Client: A tryptophan sits on a strand at this site, with hydrophobic and acidic residues for company. The target is a toxin-antitoxin system protein from Campylobacterota, and the binder is a nanobody.

The target sequence: MKRFDEWNDLKKDLDEKEEFVIPKEREVYWASIGENIGYEQNGKGGSFSRPVLIVKKYSKNMFFGVPLSTQIKEGSFFYNFTFLDETSNALIVQSRLFDAKRLENRLGMISEEDFENIKGKIKVLLGM

The starting nanobody: ELQLVESGGGLVQAGGSLTVSCAASGSSFGVVPTGWSRQAPGKERELVAEIDHNGRINYADTVKGRFTISRDNAKNTLYLQMNSLKPEDTAMYYCAAKGLYGSDDGGYDYWGQGTQVTVSG

The predicted pose of the binder on its target:
Amino acid sequence: MKRFDEWNDLKKDLDEKEEFVIPKEREVYWASIGENIGYEQNGKGGSFSRPVLIVKKYSKNMFFGVPLSTQIKEGSFFYNFTFLDETSNALIVQSRLFDAKRLENRLGMISEEDFENIKGKIKVLLGM
Amino acid sequence: ELQLVESGGGLVQAGGSLTVSCAASGSSFGVVPTGWSRQAPGKERELVAEIDHNGRINYADTVKGRFTISRDNAKNTLYLQMNSLKPEDTAMYYCAAKGLYGSDDGGYDYWGQGTQVTVSG
């Protein structure tokens, strides 16, 4: 059973945050992405968090991000790479707009090569 | 992947102090949750202390006020300072860390081999 009620409590706290990290492109952060519907990506643990790559900063408040995972998957929905010496998978199909209030501690920065490849996969997936 | 090696265990008298260390290898050590667990003979392994991914520290009730966890990211080392030791603190002490992508059950993904702490008297 999904933890929707627990997430709802945390979501209210996140929405009330007055200070938050300003997103920076190509950086990866822990981010509270919550408990979501169907095949949408969920966060893990008590903070409902997952590493998220910042692809495009729209403002101090909003960014376009891609959640990361460890499981190797093939195809246009995914991009496999190494981050912080761990096998990583960018979940291209799960990319979306996020509010900066979701951001927690910084994990690091991905390589320029991986960043360009991820952006390329997003363009293809969107039919651009 | 993270590799974890504990050291510093030994025999100590009740009321004494001991610090155990965990040497970590891997680039994610400073940014993932990490902690200490212990297992006494015939008992289940229990969480002793942890640092979460936001740097917040939690202790088991049985050790609060006596044990201190700390992490030195420059040395890639996790410490557990144990004061006012009691015979019931006798256990194998394990260093543990979560992976960047962790399991859904909140469990630790990487474990050391453990270091024995024995409290006599």

How do they meet?

Consultant: Every structure and binding effect here is a computer prediction, with nothing measured. Numbering runs sequentially along each chain. The tryptophan is target W30, and binder H53 in CDR2 rests against it. In CDR1, binder S27 and S28 hydrogen-bond to target D85 and E86, respectively. In CDR3, binder L100 lies against target F83, L84 and E86, while Y101 nestles among target P51, L68, S69, T70 and S88.

Client: Does the first round, combining V31S, P33S, H53F and Y101K, make a better or a worse binder?

Consultant: A far worse one, by prediction. No reliable binding arrangement emerges. Previously, binder V31 touched target L107, H53 hydrogen-bonded to target E104, and Y101 to target S88, while P33 had no lasting contact. Trading the well-surrounded tyrosine ring for a flexible, charged lysine looks costly, but no single mutation can take the blame.

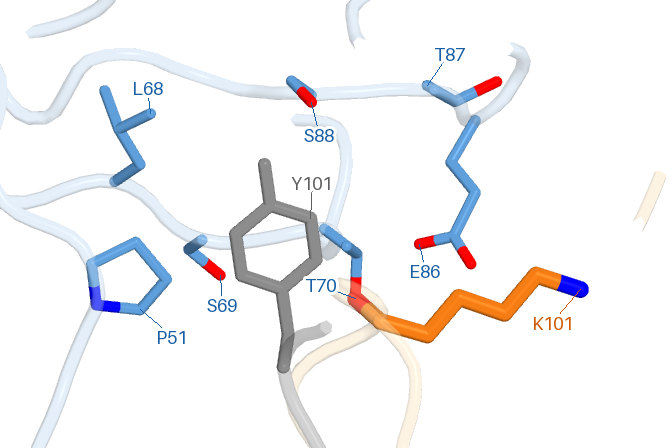
Binder Y101K, with the old side chain in gray, the new one in orange, and target residues including P51, L68, T70 and S88 in blue. Here and below, any dashes link polar atoms that lie close in one sampled model; the text goes by what most predictions agree on, which may be fewer bonds.

Client: Does I57L, in CDR2, sacrifice binding strength?

Consultant: No, predicted strength is about the same. Neither isoleucine nor leucine keeps contact with the target, which probably explains why the swap matters so little. The starting design remains the running best.

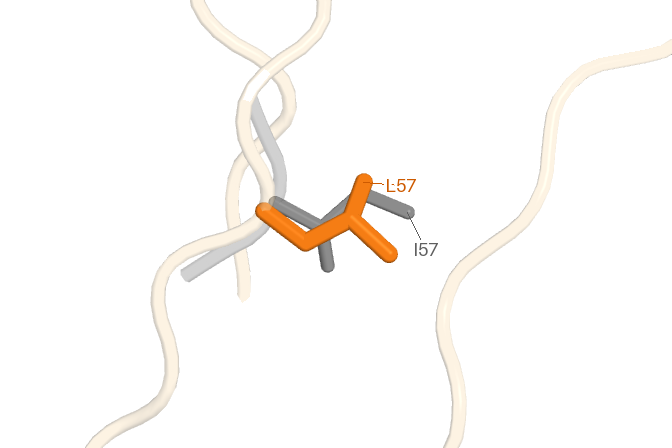
Binder I57L, with no target residue near enough to show.

Client: True or false: L100R, in CDR3, strengthens binding.

Consultant: False; predicted binding gets far weaker, and the mutation is dropped. Leucine meets target F83, L84 and E86, whereas the arginine variant cannot be placed with confidence. Despite the nearby glutamate, a long, charged side chain seems ill suited to this largely greasy patch.

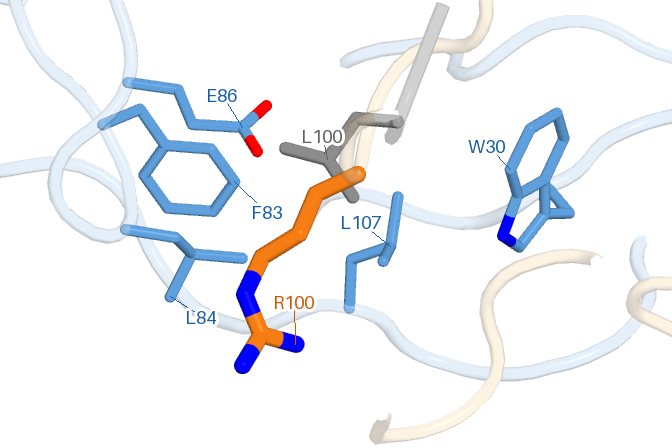
Binder L100R beside target W30, F83, L84, E86 and L107.

Client: Would you assess whether H53N, in CDR2, makes the binder better or worse?

Consultant: Neither; it is predicted to stay comparable, so H53 stays. Asparagine keeps the contact with target W30, the hydrogen bond to E104 and the backbone bond to N105. Its amide adds hydrogen bonds to target S47 and S49, and binder P33 now touches W30. The extra contacts bring no clear gain, perhaps because polar groups must give up water to form them.

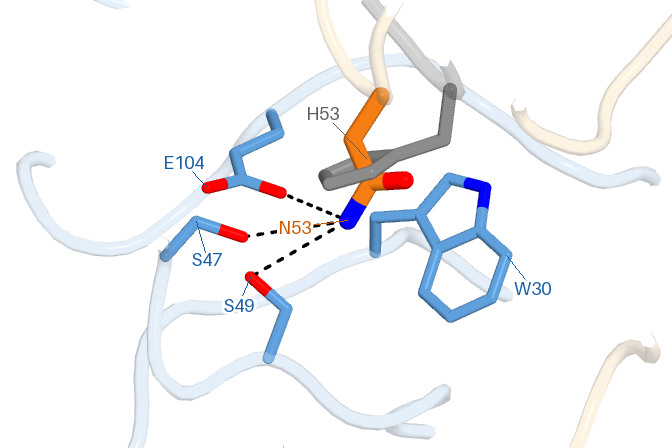
Binder H53N with target W30, S47, S49 and E104.

Client: Does L100W cost binding strength?

Consultant: Yes, a great deal of predicted strength is lost, so leucine stays. Its fit against target F83 and L84 gives way to an uncertain complex. Tryptophan is hydrophobic but much bulkier, which suggests that shape matters here as well as greasiness.

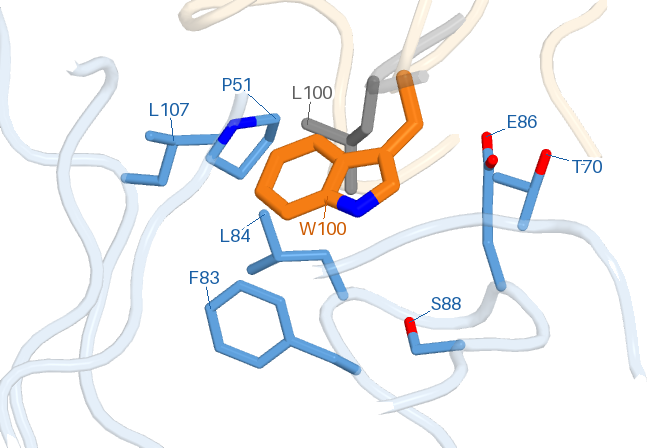
Binder L100W among target residues including F83, L84, E86 and L107.

Client: True or false: L100N tightens binding.

Consultant: False; computed binding is far weaker, with no dependable placement, and the running best stands. Asparagine is close to leucine in size, but its polar amide is probably a poor partner for target F83 and L84.

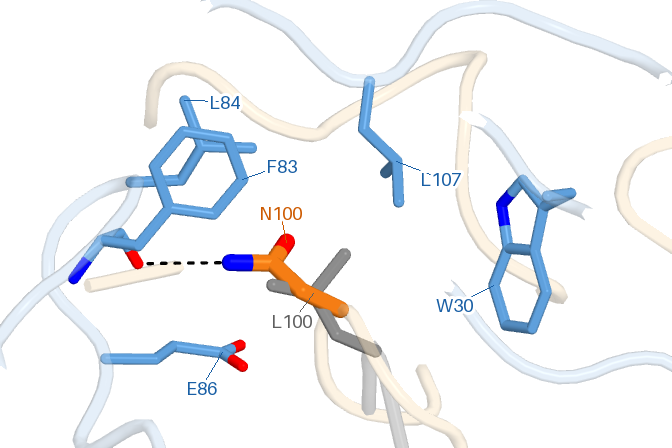
Binder L100N with target W30, F83, L84, E86 and L107.

Client: Is the binder better or worse with L100F, Y101F, S103D and Y110N together in CDR3?

Consultant: Far worse in the prediction, and none is kept. The complex is too uncertain to read new contacts. Binder S103 and Y110 only grazed target K44 and E86, respectively. Y101F removes the hydroxyl available to bond with target S88, and L100F replaces a branched chain with a ring. Either could hurt, but this round cannot separate them from the rest.

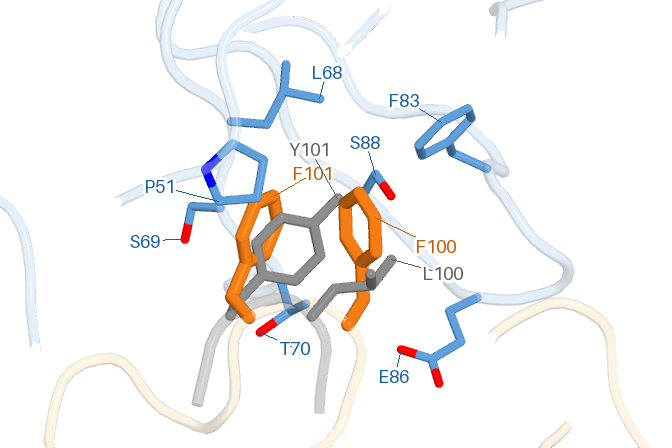
Binder Y101F and L100F with target residues including P51, L68, F83 and S88.

Client: Does L100E give up binding strength?

Consultant: Yes, predicted strength falls steeply, and leucine is retained. No convincing complex forms. Glutamate would bring a negative charge against target F83 and L84 and close to target E86, so both burial and repulsion plausibly count against it.

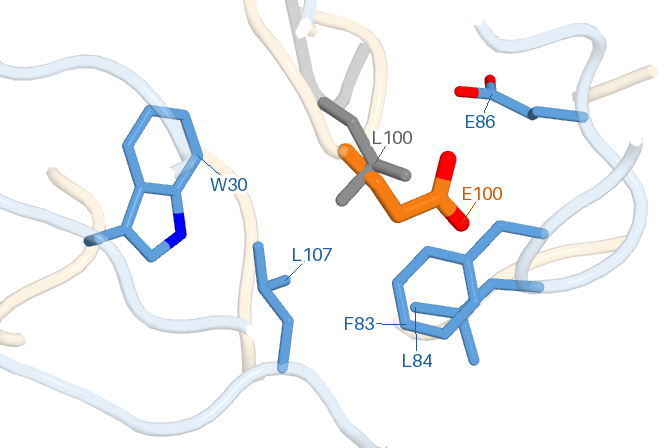
Binder L100E near target W30, F83, L84, E86 and L107.

Client: True or false: H53I strengthens binding to the target.

Consultant: False; modelled binding gets weaker, so histidine remains. The variant has no trustworthy placement. Isoleucine might suit target W30, but its side chain cannot hydrogen-bond to target E104 as histidine and asparagine do. This position appears to need a polar group.

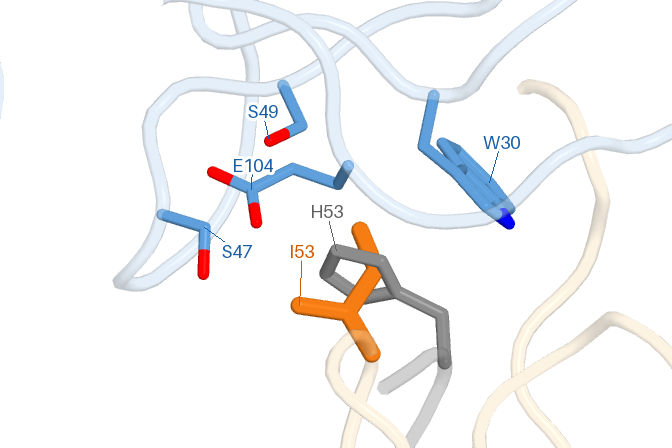
Binder H53I with target W30, S47, S49 and E104.

Client: How would you assess G102R in CDR3, better or worse?

Consultant: A better binder, by prediction, and it becomes the running best. Glycine made a backbone hydrogen bond to target K44, while arginine merely brushes target W30. Its neighbors gain contacts: binder S103 settles against K44, and D104 meets target G45 and bonds to the backbone of G46. Meanwhile, binder S28 loses its hold on target L84 and E86, and V31 loses its backbone bond to W30. Replacing a flexible glycine may reshape the loop favorably, though these mixed changes don't fully explain the gain.

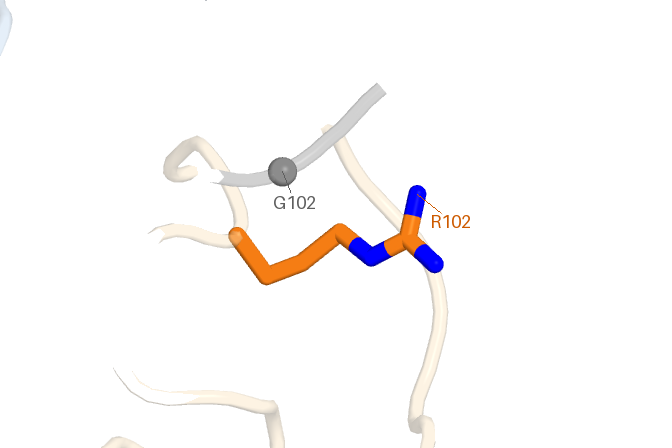
Binder G102R, with no target residue close enough to be drawn.

Client: Does S28W, in CDR1, sacrifice binding strength?

Consultant: Yes, the predicted loss is large, and serine stays. In the running best it only skims target L84, and with tryptophan the binder has no reliable position. A light contact need not mean spare room, and the large ring may crowd this edge.

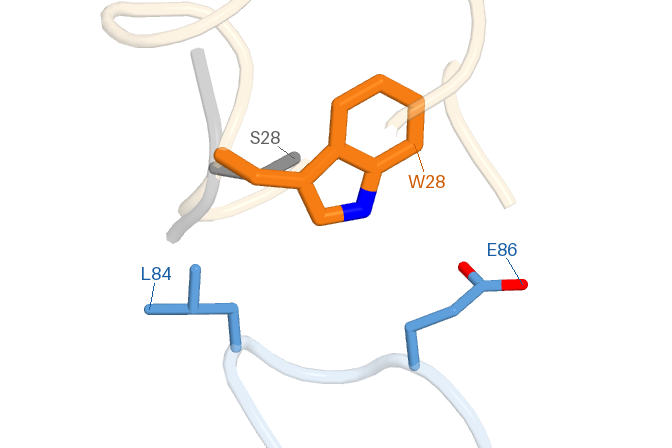
Binder S28W beside target L84 and E86.

Client: True or false: S27M, Y101W, D104L and D105G together improve binding.

Consultant: False; binding is expected to be far weaker, and the set is discarded. In the running best, binder S27 hydrogen-bonds to target D85, Y101 to target S88, and D104 to target G46 and S47, while D105 leans on target G45. The variant yields no credible complex. Stripping out polar groups while enlarging the aromatic ring could disturb several patches, so the individual effects are unknown.

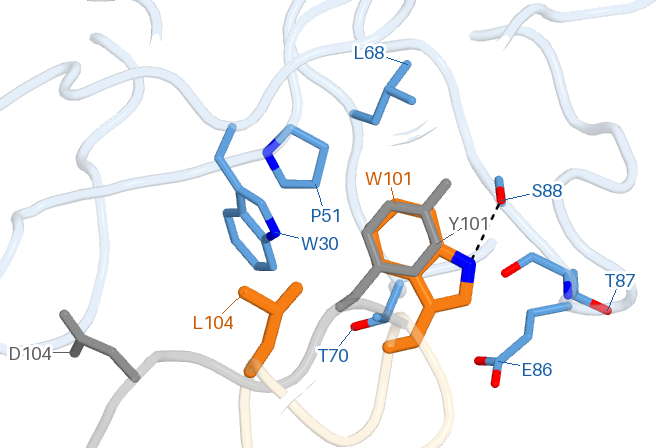
Binder Y101W and D104L with target residues including W30, P51, L68 and S88.

Client: Does H53R turn this into a better or a worse binder?

Consultant: A better one, as predicted, and R53 joins R102 in the running best. By this stage histidine holds only a backbone hydrogen bond to target N105. Arginine keeps that, lies along target W30 and N105, hydrogen-bonds to S47 and S49, and forms a salt bridge with E104. Its long stem and charged tip seem to serve the aromatic ring and the polar residues at once. Asparagine also reached those serines, in an earlier design, so charge and length may make the difference.

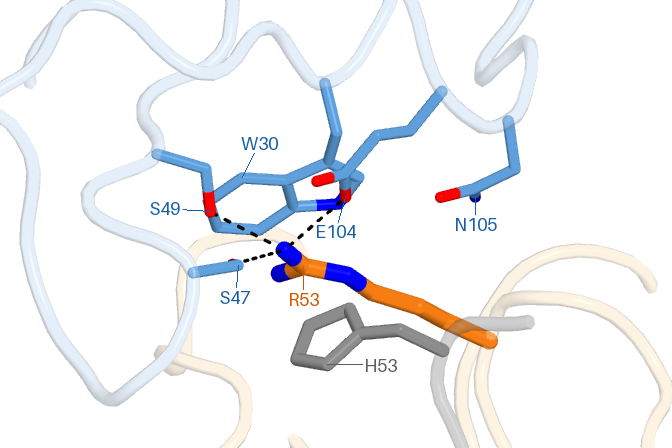
Binder H53R with target W30, S47, S49, E104 and N105.

Client: Do G26H, D52K, R102S and D109Q together sacrifice binding strength?

Consultant: No, predicted strength improves, and all are carried into the running best. In CDR1, glycine hardly reached target D85. Histidine now rests against D85 and E86, hydrogen-bonding to the backbone of D85 and to E86. Binder S28 regains its bond to E86, lies against it, and pairs backbone to backbone with target L84. In exchange, binder S27 loses its packing with L84, R53 its packing with target N105, and Y110 its bond to E86.

Binder positions 52 in CDR2 and 109 in CDR3 have no stable target contact before or after, and S102 just grazes target W30, as arginine did. G26H is thus the likeliest contributor, but it is never tested alone.

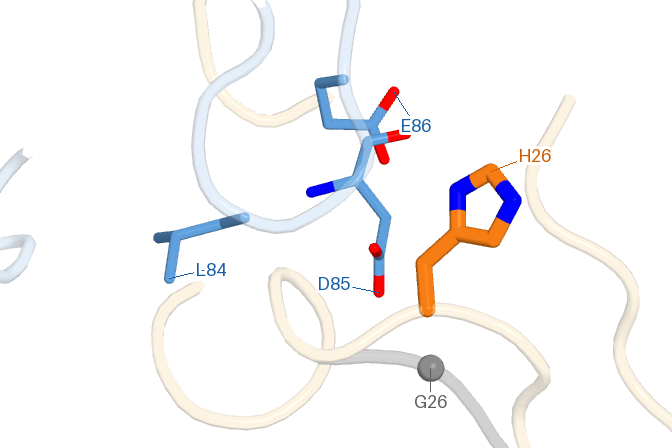
Binder G26H beside target L84, D85 and E86.

Client: True or false: V31F, in CDR1, strengthens binding.

Consultant: False; computed binding gets weaker, so valine stays. Phenylalanine keeps valine's contact with target L107 and adds L84. However, binder H26 loses its bond to target E86, L100 comes away from target F83, and S103 trades contact with target K44 for a bond to the G45 backbone. The larger ring seems to gain its contact by unsettling others.

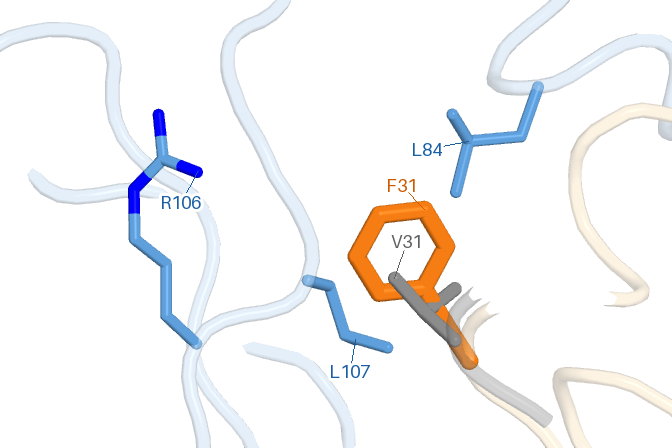
Binder V31F with target L84, R106 and L107.

Client: Would L100H give a better or a worse binder?

Consultant: A far worse one, by prediction, and it is not kept. Leucine in the running best touches target F83, L84, E86 and L107, while histidine leaves the complex unresolved. A flat, polar ring presumably cannot match that branched hydrocarbon fit.

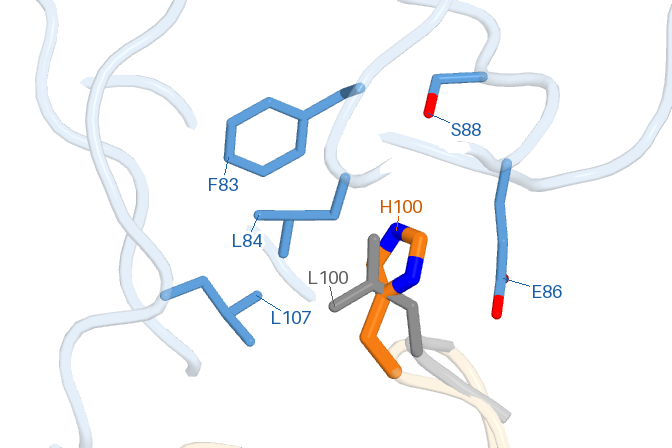
Binder L100H among target F83, L84, E86, S88 and L107.

Client: Which design is best overall?

Consultant: The one carrying G26H, D52K, H53R, G102S and D109Q relative to the start. It is predicted to bind far better than the starting nanobody, with a confidently modelled interface.

Its sequence: ELQLVESGGGLVQAGGSLTVSCAASHSSFGVVPTGWSRQAPGKERELVAEIKRNGRINYADTVKGRFTISRDNAKNTLYLQMNSLKPEDTAMYYCAAKGLYSSDDGGYQYWGQGTQVTVSG

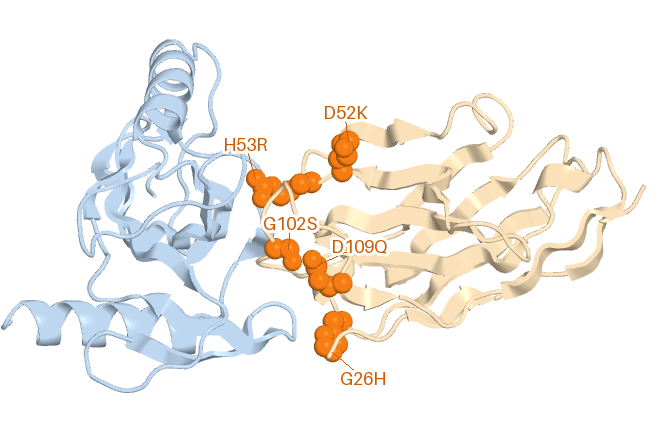
The whole final complex, with the target in pale blue, the binder in pale orange, and side chains that differ from the start as orange spheres.

Client: What does this target want from a binder?

Consultant: The predictions favor leucine at binder position 100, against target F83, L84 and L107. Beside it, Y101 lies among target P51, L68 and T70 and bonds to S88, although it is only ever mutated alongside other residues. At binder position 53 they favor arginine, which covers target W30 while reaching S47, S49 and E104. Polar residues complete the modelled interface: binder H26, S27 and S28 bond along target L84 to E86, and binder S103, D104 and D105 follow the target loop from K44 to S47. Binder position 102 does not appear to require arginine, since the best design has serine there.

The predictions disfavor charged, polar or bulky aromatic replacements for binder L100, a purely hydrophobic isoleucine at 53, and large rings at 28 and 31, where the compact serine and valine fare better.